# Substitutions in an antibody Fv directed at glutaredoxin

The binder covered a surface of glutaredoxin made up of a loop, a short strand and neighbouring helices, where acidic side chains bordered a hydrophobic patch. All structures and binding outcomes described here were computed, not measured.

Target sequence: MDMSIEEFIANEVKSNDVVLFMKGTPQFPQCGFSGQVVQILDHLGVGYKGLNVLESAELRNGIKTFSNWPTIPQLYVKGEFVGGCDIVREMFQAGELQQLLSEKGVAVAA

Starting Fv: VH: QVQLVQSGAEVKKPGASVKVSCKAFGYTFTNHLIHWVRQAPGQGLEWVGWIYPRFGVTRYAQKFQGRVTMTRDTSISTAYMELSRLRSDDTAVYYCARRINGNGPGLASWGQGTMVTVSS VL: DIQMTQSPSSVSASVGDRVTIACQASQYIEDVLNWYQQRPGKAPQLLIYAADTLHSGVPSRFSGSGSGTDFTLTINSLQPEDFATYYCQQAGESPYTFGGGTKLEIK

Folding the sequences together gives this model.
Amino acid sequence: MDMSIEEFIANEVKSNDVVLFMKGTPQFPQCGFSGQVVQILDHLGVGYKGLNVLESAELRNGIKTFSNWPTIPQLYVKGEFVGGCDIVREMFQAGELQQLLSEKGVAVAA
Amino acid sequence: QVQLVQSGAEVKKPGASVKVSCKAFGYTFTNHLIHWVRQAPGQGLEWVGWIYPRFGVTRYAQKFQGRVTMTRDTSISTAYMELSRLRSDDTAVYYCARRINGNGPGLASWGQGTMVTVSS
Amino acid sequence: DIQMTQSPSSVSASVGDRVTIACQASQYIEDVLNWYQQRPGKAPQLLIYAADTLHSGVPSRFSGSGSGTDFTLTINSLQPEDFATYYCQQAGESPYTFGGGTKLEIK
């Protein structure tokens, strides 16, 4: 069944506790900003689904419209847009990302 | 067009508190950090802190920790900064500013400023 | 905290001149540096972010350069509207400190 890109994105963020739209894959990030978010999530021991926007121009453009956020990466937690690399990094450094994850019931190791 | 409109000037005595509002127009309020920056008369700019309206999370400069509280009301797209235990060296213009979306940390849109005067 | 030192604190120049303003960070901040212009009685306006990226709508006579600890703002061919105070700001780590400002005055 063919979904719009907006429907696909909505289903992905709804179906998974933590979703990262990124350039590259978690194993091979293709930009430093995506790599920084991967390092943060790996450090926290958070399970997440990485979606590589470089595989689809439609996805890359669609995610920017979906969140009204102009850049990659984009982090979603429990279906809710959190931010891009710089917001995620600032929240992590302040301890607020860890707190958000805990409040939404996402398991973290650290 | 993005616009931030701040509440009017305040005159306070030492020891009092002040709460400045910043109403946002022309963009998705919950998607952008709001920073607060102050400027004492004839002086430079000083960063006070930020709030992320989506979750209400905040970060404050250590100098203000314990005296400043930043809040927001997403139903009216408004951010607030409250500064307590005021003293004369808190006299300044207080600005709210919206951070650029994406990877740049720049403050692209600024409110008109709110003069807070603290005098005995 | 990262301290930002701007120089000079003031400069006099004529329309058409080229002016360079320096900003030095007390520790390494890569390229996470912003430049702002503030006209008297007005809120600051973003000129440049990430050391060298012009904000949308900023005239091309403005440019930024530098990385690490030493940064410059250059204004080529000054215009009457460029007489203002200029601030750098580091945004690499909280608190996001500003430089002391450089007042650009007409000669």

Binder residues carry the prefix H: (heavy chain) or L: (light chain), target residues carry none, and numbering is sequential along each chain. Initially, CDR-H2 lay against the strand at E80 and V82 and the helical residues I87, E90 and M91. CDR-H1 reached N68, while CDR-H3 met F33, W69, P70 and D86. Each mutant was compared with the parent sequence, meaning the best design up to that point.

## H:L33W/H:R54L/H:F55T

With H:L33W/H:R54L/H:F55T, the binder was predicted to grip the target far worse. In the parent sequence, H:L33 rested on I87, H:R54 grazed E80 and F81, and H:F55 lay against E80, V82, M91 and L100. The mutant could not be placed reliably. Loss of the aromatic ring was a plausible cause, although no substitution was tested alone.

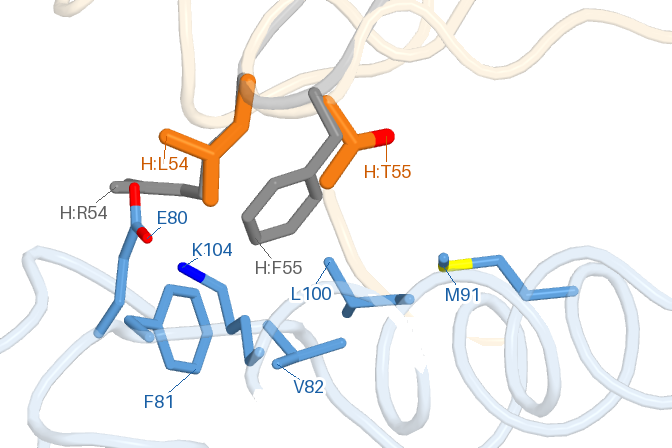
H:F55T and H:R54L overlaid on the parent pose near E80, F81 and M91, with old side chains gray, new ones orange and target residues blue. In every panel, a dashed line is a polar contact in that particular model; the description keeps to bonds found in a majority of the models.

## H:R54K/H:N101G/L:S94R

For predicted binding, H:R54K/H:N101G/L:S94R was strongly beneficial, and this mutant became the parent sequence. H:K54 settled against E80 and F81 and hydrogen-bonded to the F81 backbone. L:R94 formed a salt bridge with E90, where serine had made no lasting contact. H:G101 largely gave up the asparagine's packing against W69 and P70, but may have let the loops sit closer, since H:H32 gained a hydrogen bond to the N68 backbone. The individual contributions were not separable.

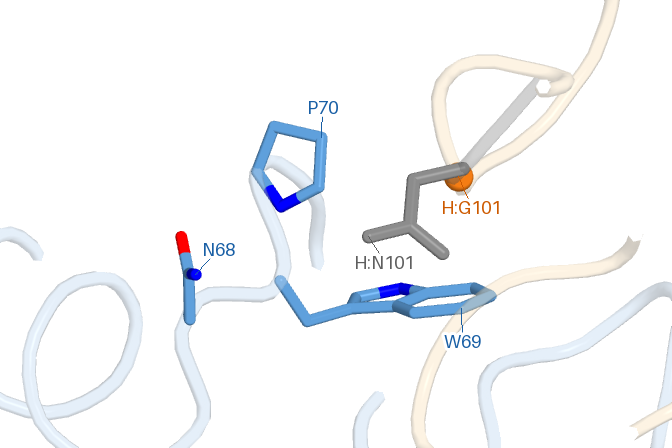
H:N101G beside target residues N68, W69 and P70.

## H:I100R/H:N103H

Predicted affinity for the H:I100R/H:N103H mutant went up, and both substitutions were carried forward. H:H103 lay against F33 as the asparagine had, while H:R100 lost the isoleucine's faint contact with P70. The H:T28 backbone gained a hydrogen bond to N68. A histidine ring may suit the aromatic F33 better, but the contacts explained little of the gain.

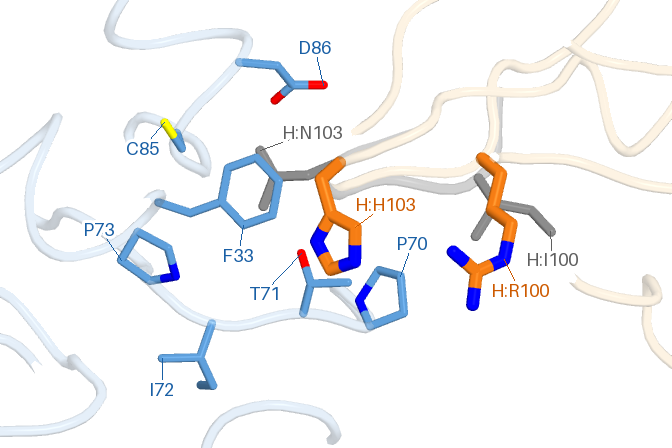
H:N103H and H:I100R with target residues F33, P70 and D86.

## H:H32G/H:Y52W

Swapping in H:H32G/H:Y52W gave a far weaker predicted binder, with no dependable binding geometry. H:H32 had bonded to the N68 backbone and touched W69, while H:Y52 had bonded to the V82 backbone and touched I87. Glycine has no side chain and tryptophan lacks the tyrosine hydroxyl, so either substitution could have removed an anchor.

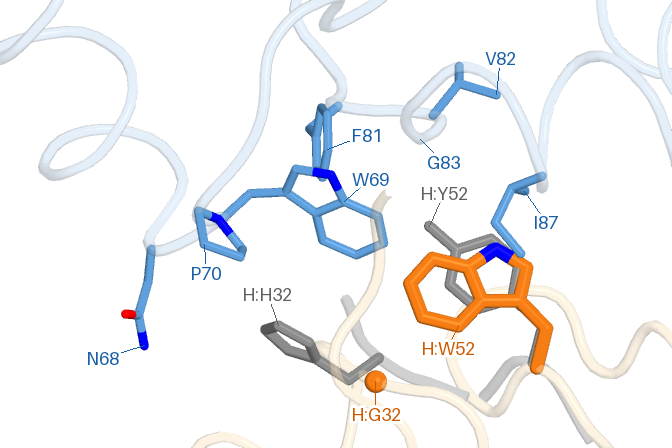
H:Y52W and H:H32G near target residues N68, W69, V82 and I87.

## H:H32I/H:H103K

With H:H32I/H:H103K, the modelled grip on the target was far worse, and the mutant's placement was uncertain. Isoleucine could not supply the side-chain hydrogen bond that H:H32 had made to N68. Lysine put a flexible, charged group where H:H103 had met F33, probably a poorer match.

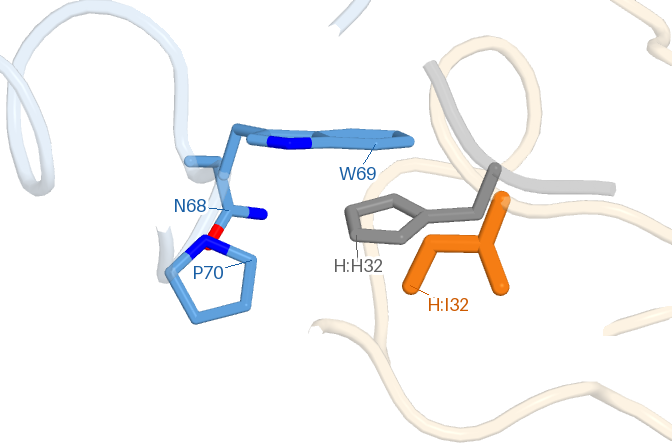
H:H32I beside target residues N68, W69 and P70.

## H:Y52F/H:R59E/H:R100A

As far as computed binding went, H:Y52F/H:R59E/H:R100A was highly detrimental, and no credible complex emerged. Phenylalanine lacked the hydroxyl for bonding to the V82 backbone. H:R59 had formed salt bridges with E90 and E96, so glutamate there probably turned attraction into repulsion. H:R100 had no persistent contact to lose.

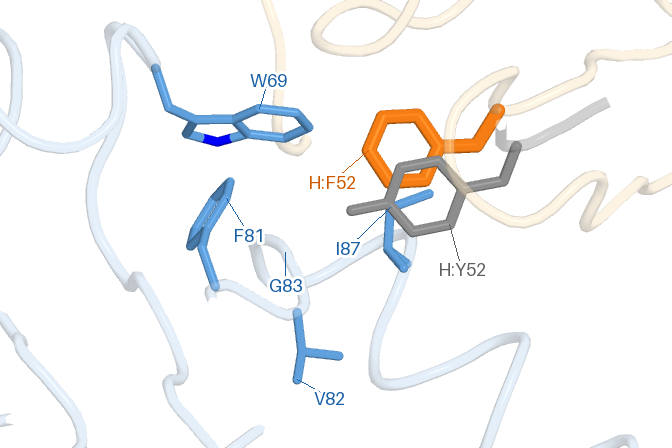
H:Y52F near target residues F81, V82 and I87.

## H:T28V/H:F55I/L:R94F

Predicted affinity for H:T28V/H:F55I/L:R94F fell steeply. H:V28 lost the hydrogen bonds to N68, and L:F94 lost the salt bridge to E90. H:I55 reached only M91, whereas phenylalanine had also covered V82 and L100. The binder shifted, and H:N31 and H:H32 lost contacts too, suggesting that the damage spread beyond the substituted sites.

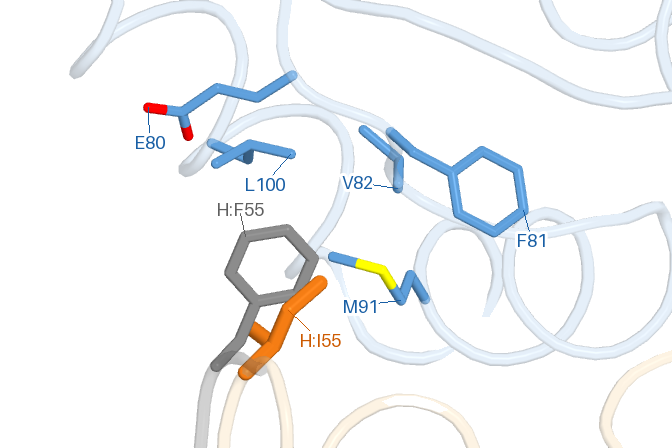
H:F55I among target residues V82, M91 and L100.

## H:K54Y/H:G101W

Introducing H:K54Y/H:G101W left a binder predicted to be much weaker, with no well-defined pose. Tyrosine could not preserve the salt bridge that H:K54 made with E80 in this parent sequence. H:G101 had skimmed W69, P70 and T71, where tryptophan may have been too large to fit.

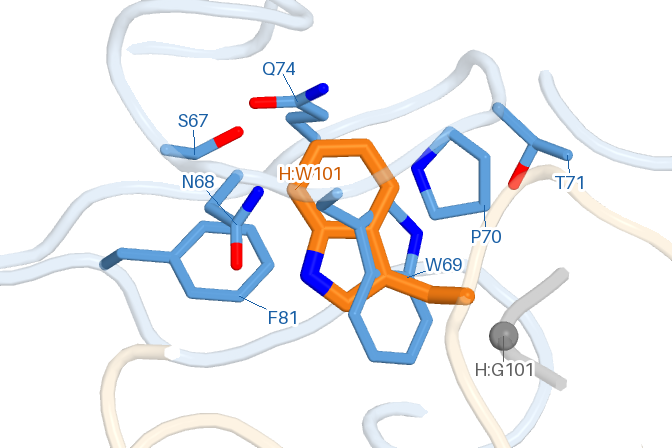
H:G101W overlaid on the parent pose near target residues W69, P70 and T71.

## H:G101R/L:R94K

With H:G101R/L:R94K, the binder was expected to hold the target far less well, and its position could not be resolved. Arginine may have crowded the W69–T71 loop that glycine had only brushed. Lysine kept the positive charge with which L:R94 had engaged E90, making it the less likely cause on chemical grounds.

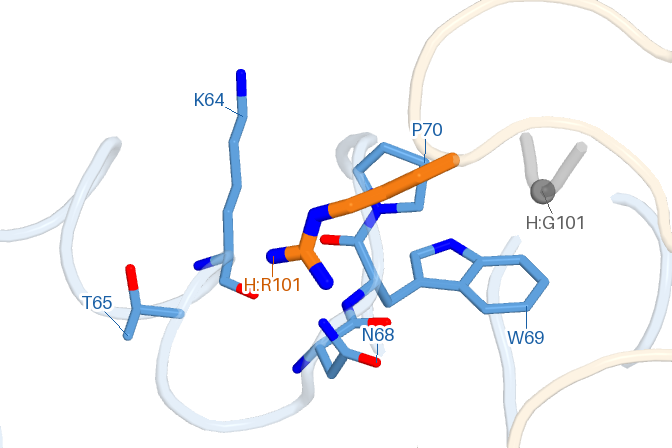
H:G101R overlaid on the parent pose near target residues K64, N68, W69 and P70.

## H:H32Y/H:F55I

For modelled binding, H:H32Y/H:F55I was severely detrimental, and no trustworthy pose was obtained. The longer tyrosine may have been unable to reproduce the histidine's fit against N68 and W69. Isoleucine, although hydrophobic, lacked the broad ring that had spanned V82, M91 and L100.

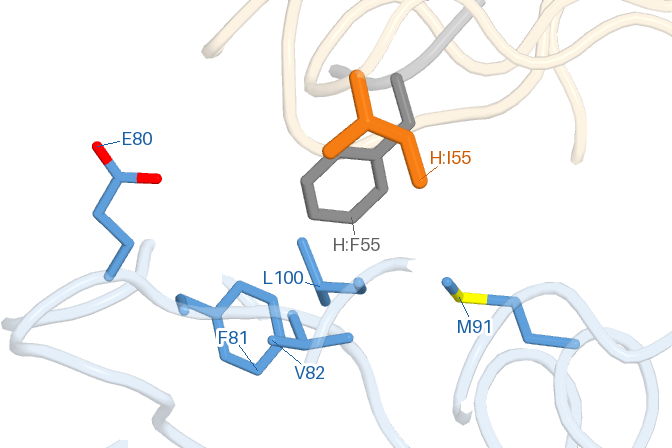
H:F55I with target residues E80, V82, M91 and L100.

## H:G101N/H:G102D

Predicted affinity for the H:G101N/H:G102D mutant went down, although both glycines had made only glancing contacts. H:N101 rested on P70 and T71. H:D102 met W69 and G84–D86 and hydrogen-bonded to the C85 and D86 backbone. However, it also brought a negative charge close to D86, which may have outweighed the added contacts. The backbone bond from H:T28 to N68 was lost as well.

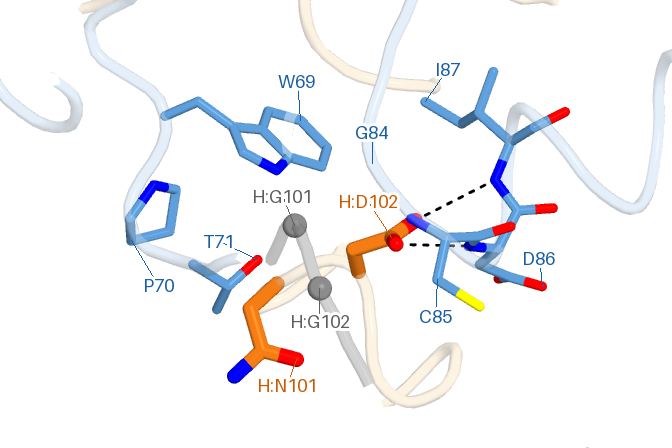
H:G102D and H:G101N near target residues P70, T71, C85 and D86.

## H:G102W/H:H103I

Once H:G102W/H:H103I was swapped in, the Fv became a far weaker predicted binder and could not be positioned with confidence. H:G102 had lain just within reach of W69, T71 and D86, probably leaving little room for tryptophan. Isoleucine also removed the ring that had faced F33.

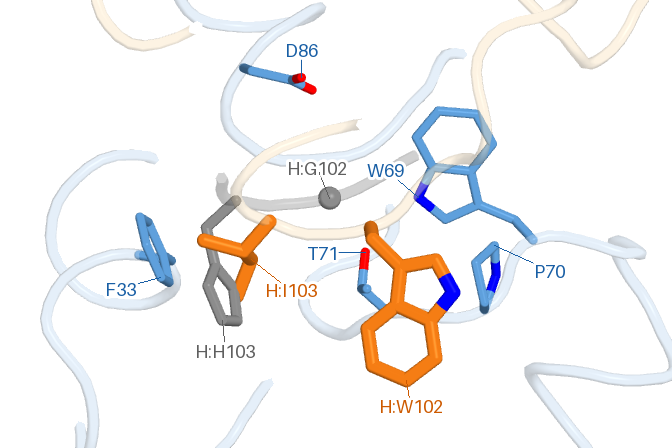
H:G102W and H:H103I with target residues F33, W69, T71 and D86.

## H:Y52T/H:G102L

With H:Y52T/H:G102L, the computed grip was much poorer, and the bound arrangement was uncertain. Threonine was probably too short to reach the V82 backbone and I87 as tyrosine had. Leucine added bulk where glycine had passed close to W69, T71 and D86.

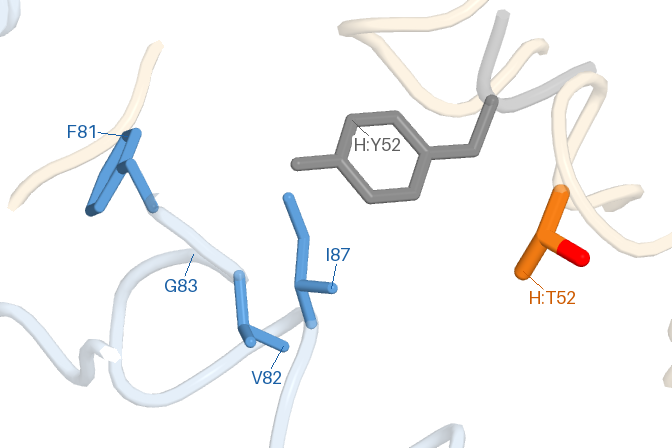
H:Y52T beside target residues V82, G83 and I87.

## H:F55Y/H:P105T

In terms of predicted binding, H:F55Y/H:P105T was highly beneficial, and the mutant became the parent sequence. H:Y55 kept the ring contacts with V82, M91 and L100 and added packing and a hydrogen bond to E80. H:T105 only grazed T71, but replacing proline, which had no stable contact, may have relaxed CDR-H3, since the H:G102 backbone now bonded to T71. H:L33 gained contact with I87 and L:R94 settled against E90, while H:T28 let go of N68. Either substitution, or both, could have driven the gain.

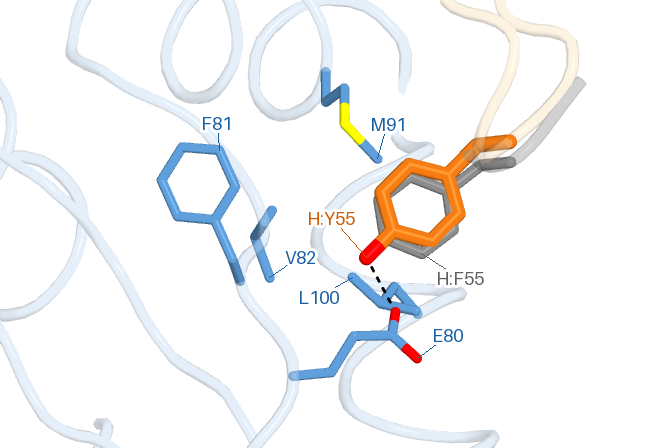
H:F55Y among target residues E80, V82, M91 and L100.

## L:E30I/L:R94H

Predicted affinity for L:E30I/L:R94H dropped. Neither L:E30 nor L:I30 engaged the target consistently. The shorter, mostly neutral L:H94 scarcely reached E90, so the arginine's salt bridge disappeared. H:R59 also lost its bond to the E90 backbone and its bridge to E96. Poorer pairing with these acids was the likeliest explanation.

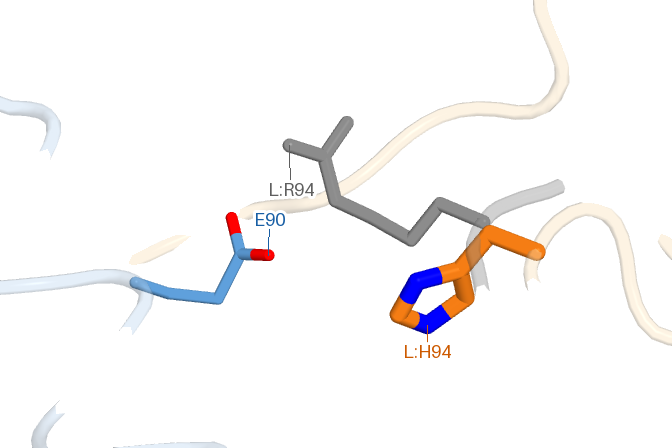
L:R94H beside target residue E90.

## H:R59Y/L:R94K

Swapping in H:R59Y/L:R94K produced a weaker binder in the prediction. H:Y59 still lay against E90 but lost the backbone hydrogen bond and the salt bridges to E90 and E96. L:K94 retained a bridge to E90, yet sat near the like-charged R89. Both substitutions may have worsened the charge match.

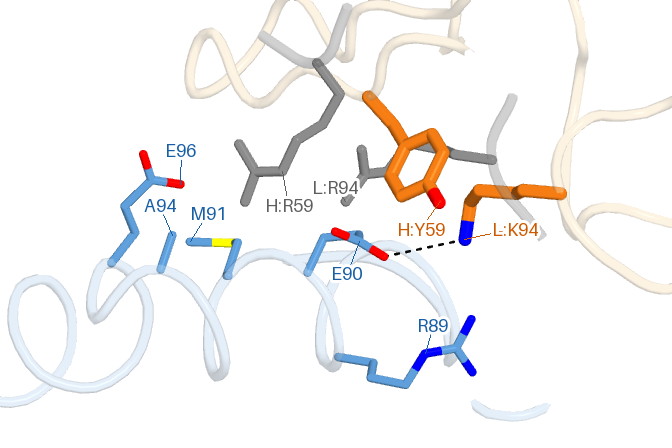
H:R59Y and L:R94K with target residues R89, E90 and E96.

## H:K54L/H:G102Y

With H:K54L/H:G102Y, the binder was predicted to grip far worse. H:L54 touched F81 but lacked the lysine's bond to the F81 backbone and its contact with E80. H:Y102 pressed against F33 and T71 without the glycine's backbone bond to T71. H:H103 lost contact with F33, suggesting that the tyrosine had displaced it.

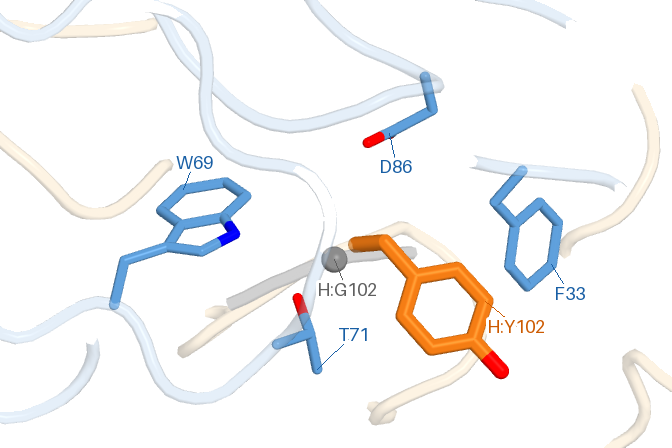
H:G102Y near target residues F33, W69, T71 and D86.

## H:Y55V/H:V57A

As far as expected binding went, H:Y55V/H:V57A was strongly detrimental. H:V55 retained only M91, losing E80, V82 and L100. H:A57 merely brushed E96, whereas valine had rested on M91 and E96. The smaller side chains probably left the hydrophobic patch poorly covered.

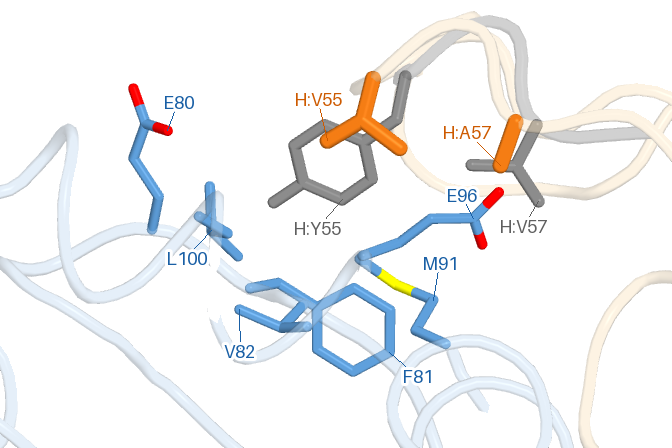
H:Y55V and H:V57A with target residues E80, V82, M91, E96 and L100.

## The resulting design and the target's preferences

The best design carried H:R54K/H:F55Y/H:I100R/H:N101G/H:N103H/H:P105T/L:S94R and was predicted to bind far better than the starting Fv, with a confidently modelled interface.

Final Fv: VH: QVQLVQSGAEVKKPGASVKVSCKAFGYTFTNHLIHWVRQAPGQGLEWVGWIYPKYGVTRYAQKFQGRVTMTRDTSISTAYMELSRLRSDDTAVYYCARRRGGHGTGLASWGQGTMVTVSS VL: DIQMTQSPSSVSASVGDRVTIACQASQYIEDVLNWYQQRPGKAPQLLIYAADTLHSGVPSRFSGSGSGTDFTLTINSLQPEDFATYYCQQAGERPYTFGGGTKLEIK

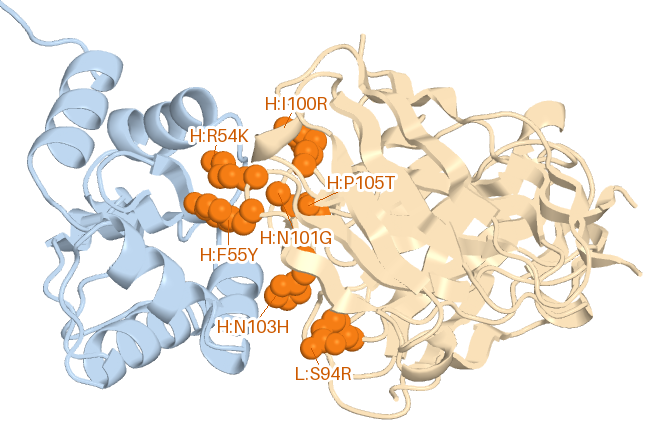
The whole final complex, with the target pale blue, the binder pale orange and side chains that differ from the start as orange spheres.

The predictions favored an interface centred on CDR-H2, with aromatic side chains that covered hydrophobic surface while also forming hydrogen bonds. H:Y52 joined I87 packing to a bond with the V82 backbone, and H:Y55 covered V82, M91 and L100 while bonding to E80. H:V57 extended the cover over M91, and H:K54 bonded to the F81 backbone.

Around this core, the favored designs met the target's acids with long, positive side chains: H:R59 at E90 and E96, L:R94 at E90, and the unvaried H:R99 at D86. They placed histidine at H:32 for the N68 backbone and at H:103 for F33, and glycine at H:101 and H:102 beside the W69–T71 loop.

Because every mutant combined substitutions, these single-position preferences remained inferences. On that basis, the predictions argued against bulk at H:101 or H:102, negative charge near D86 or E90, non-aromatic residues at H:55, and replacement of H:H32, H:Y52 or the arginines facing E90.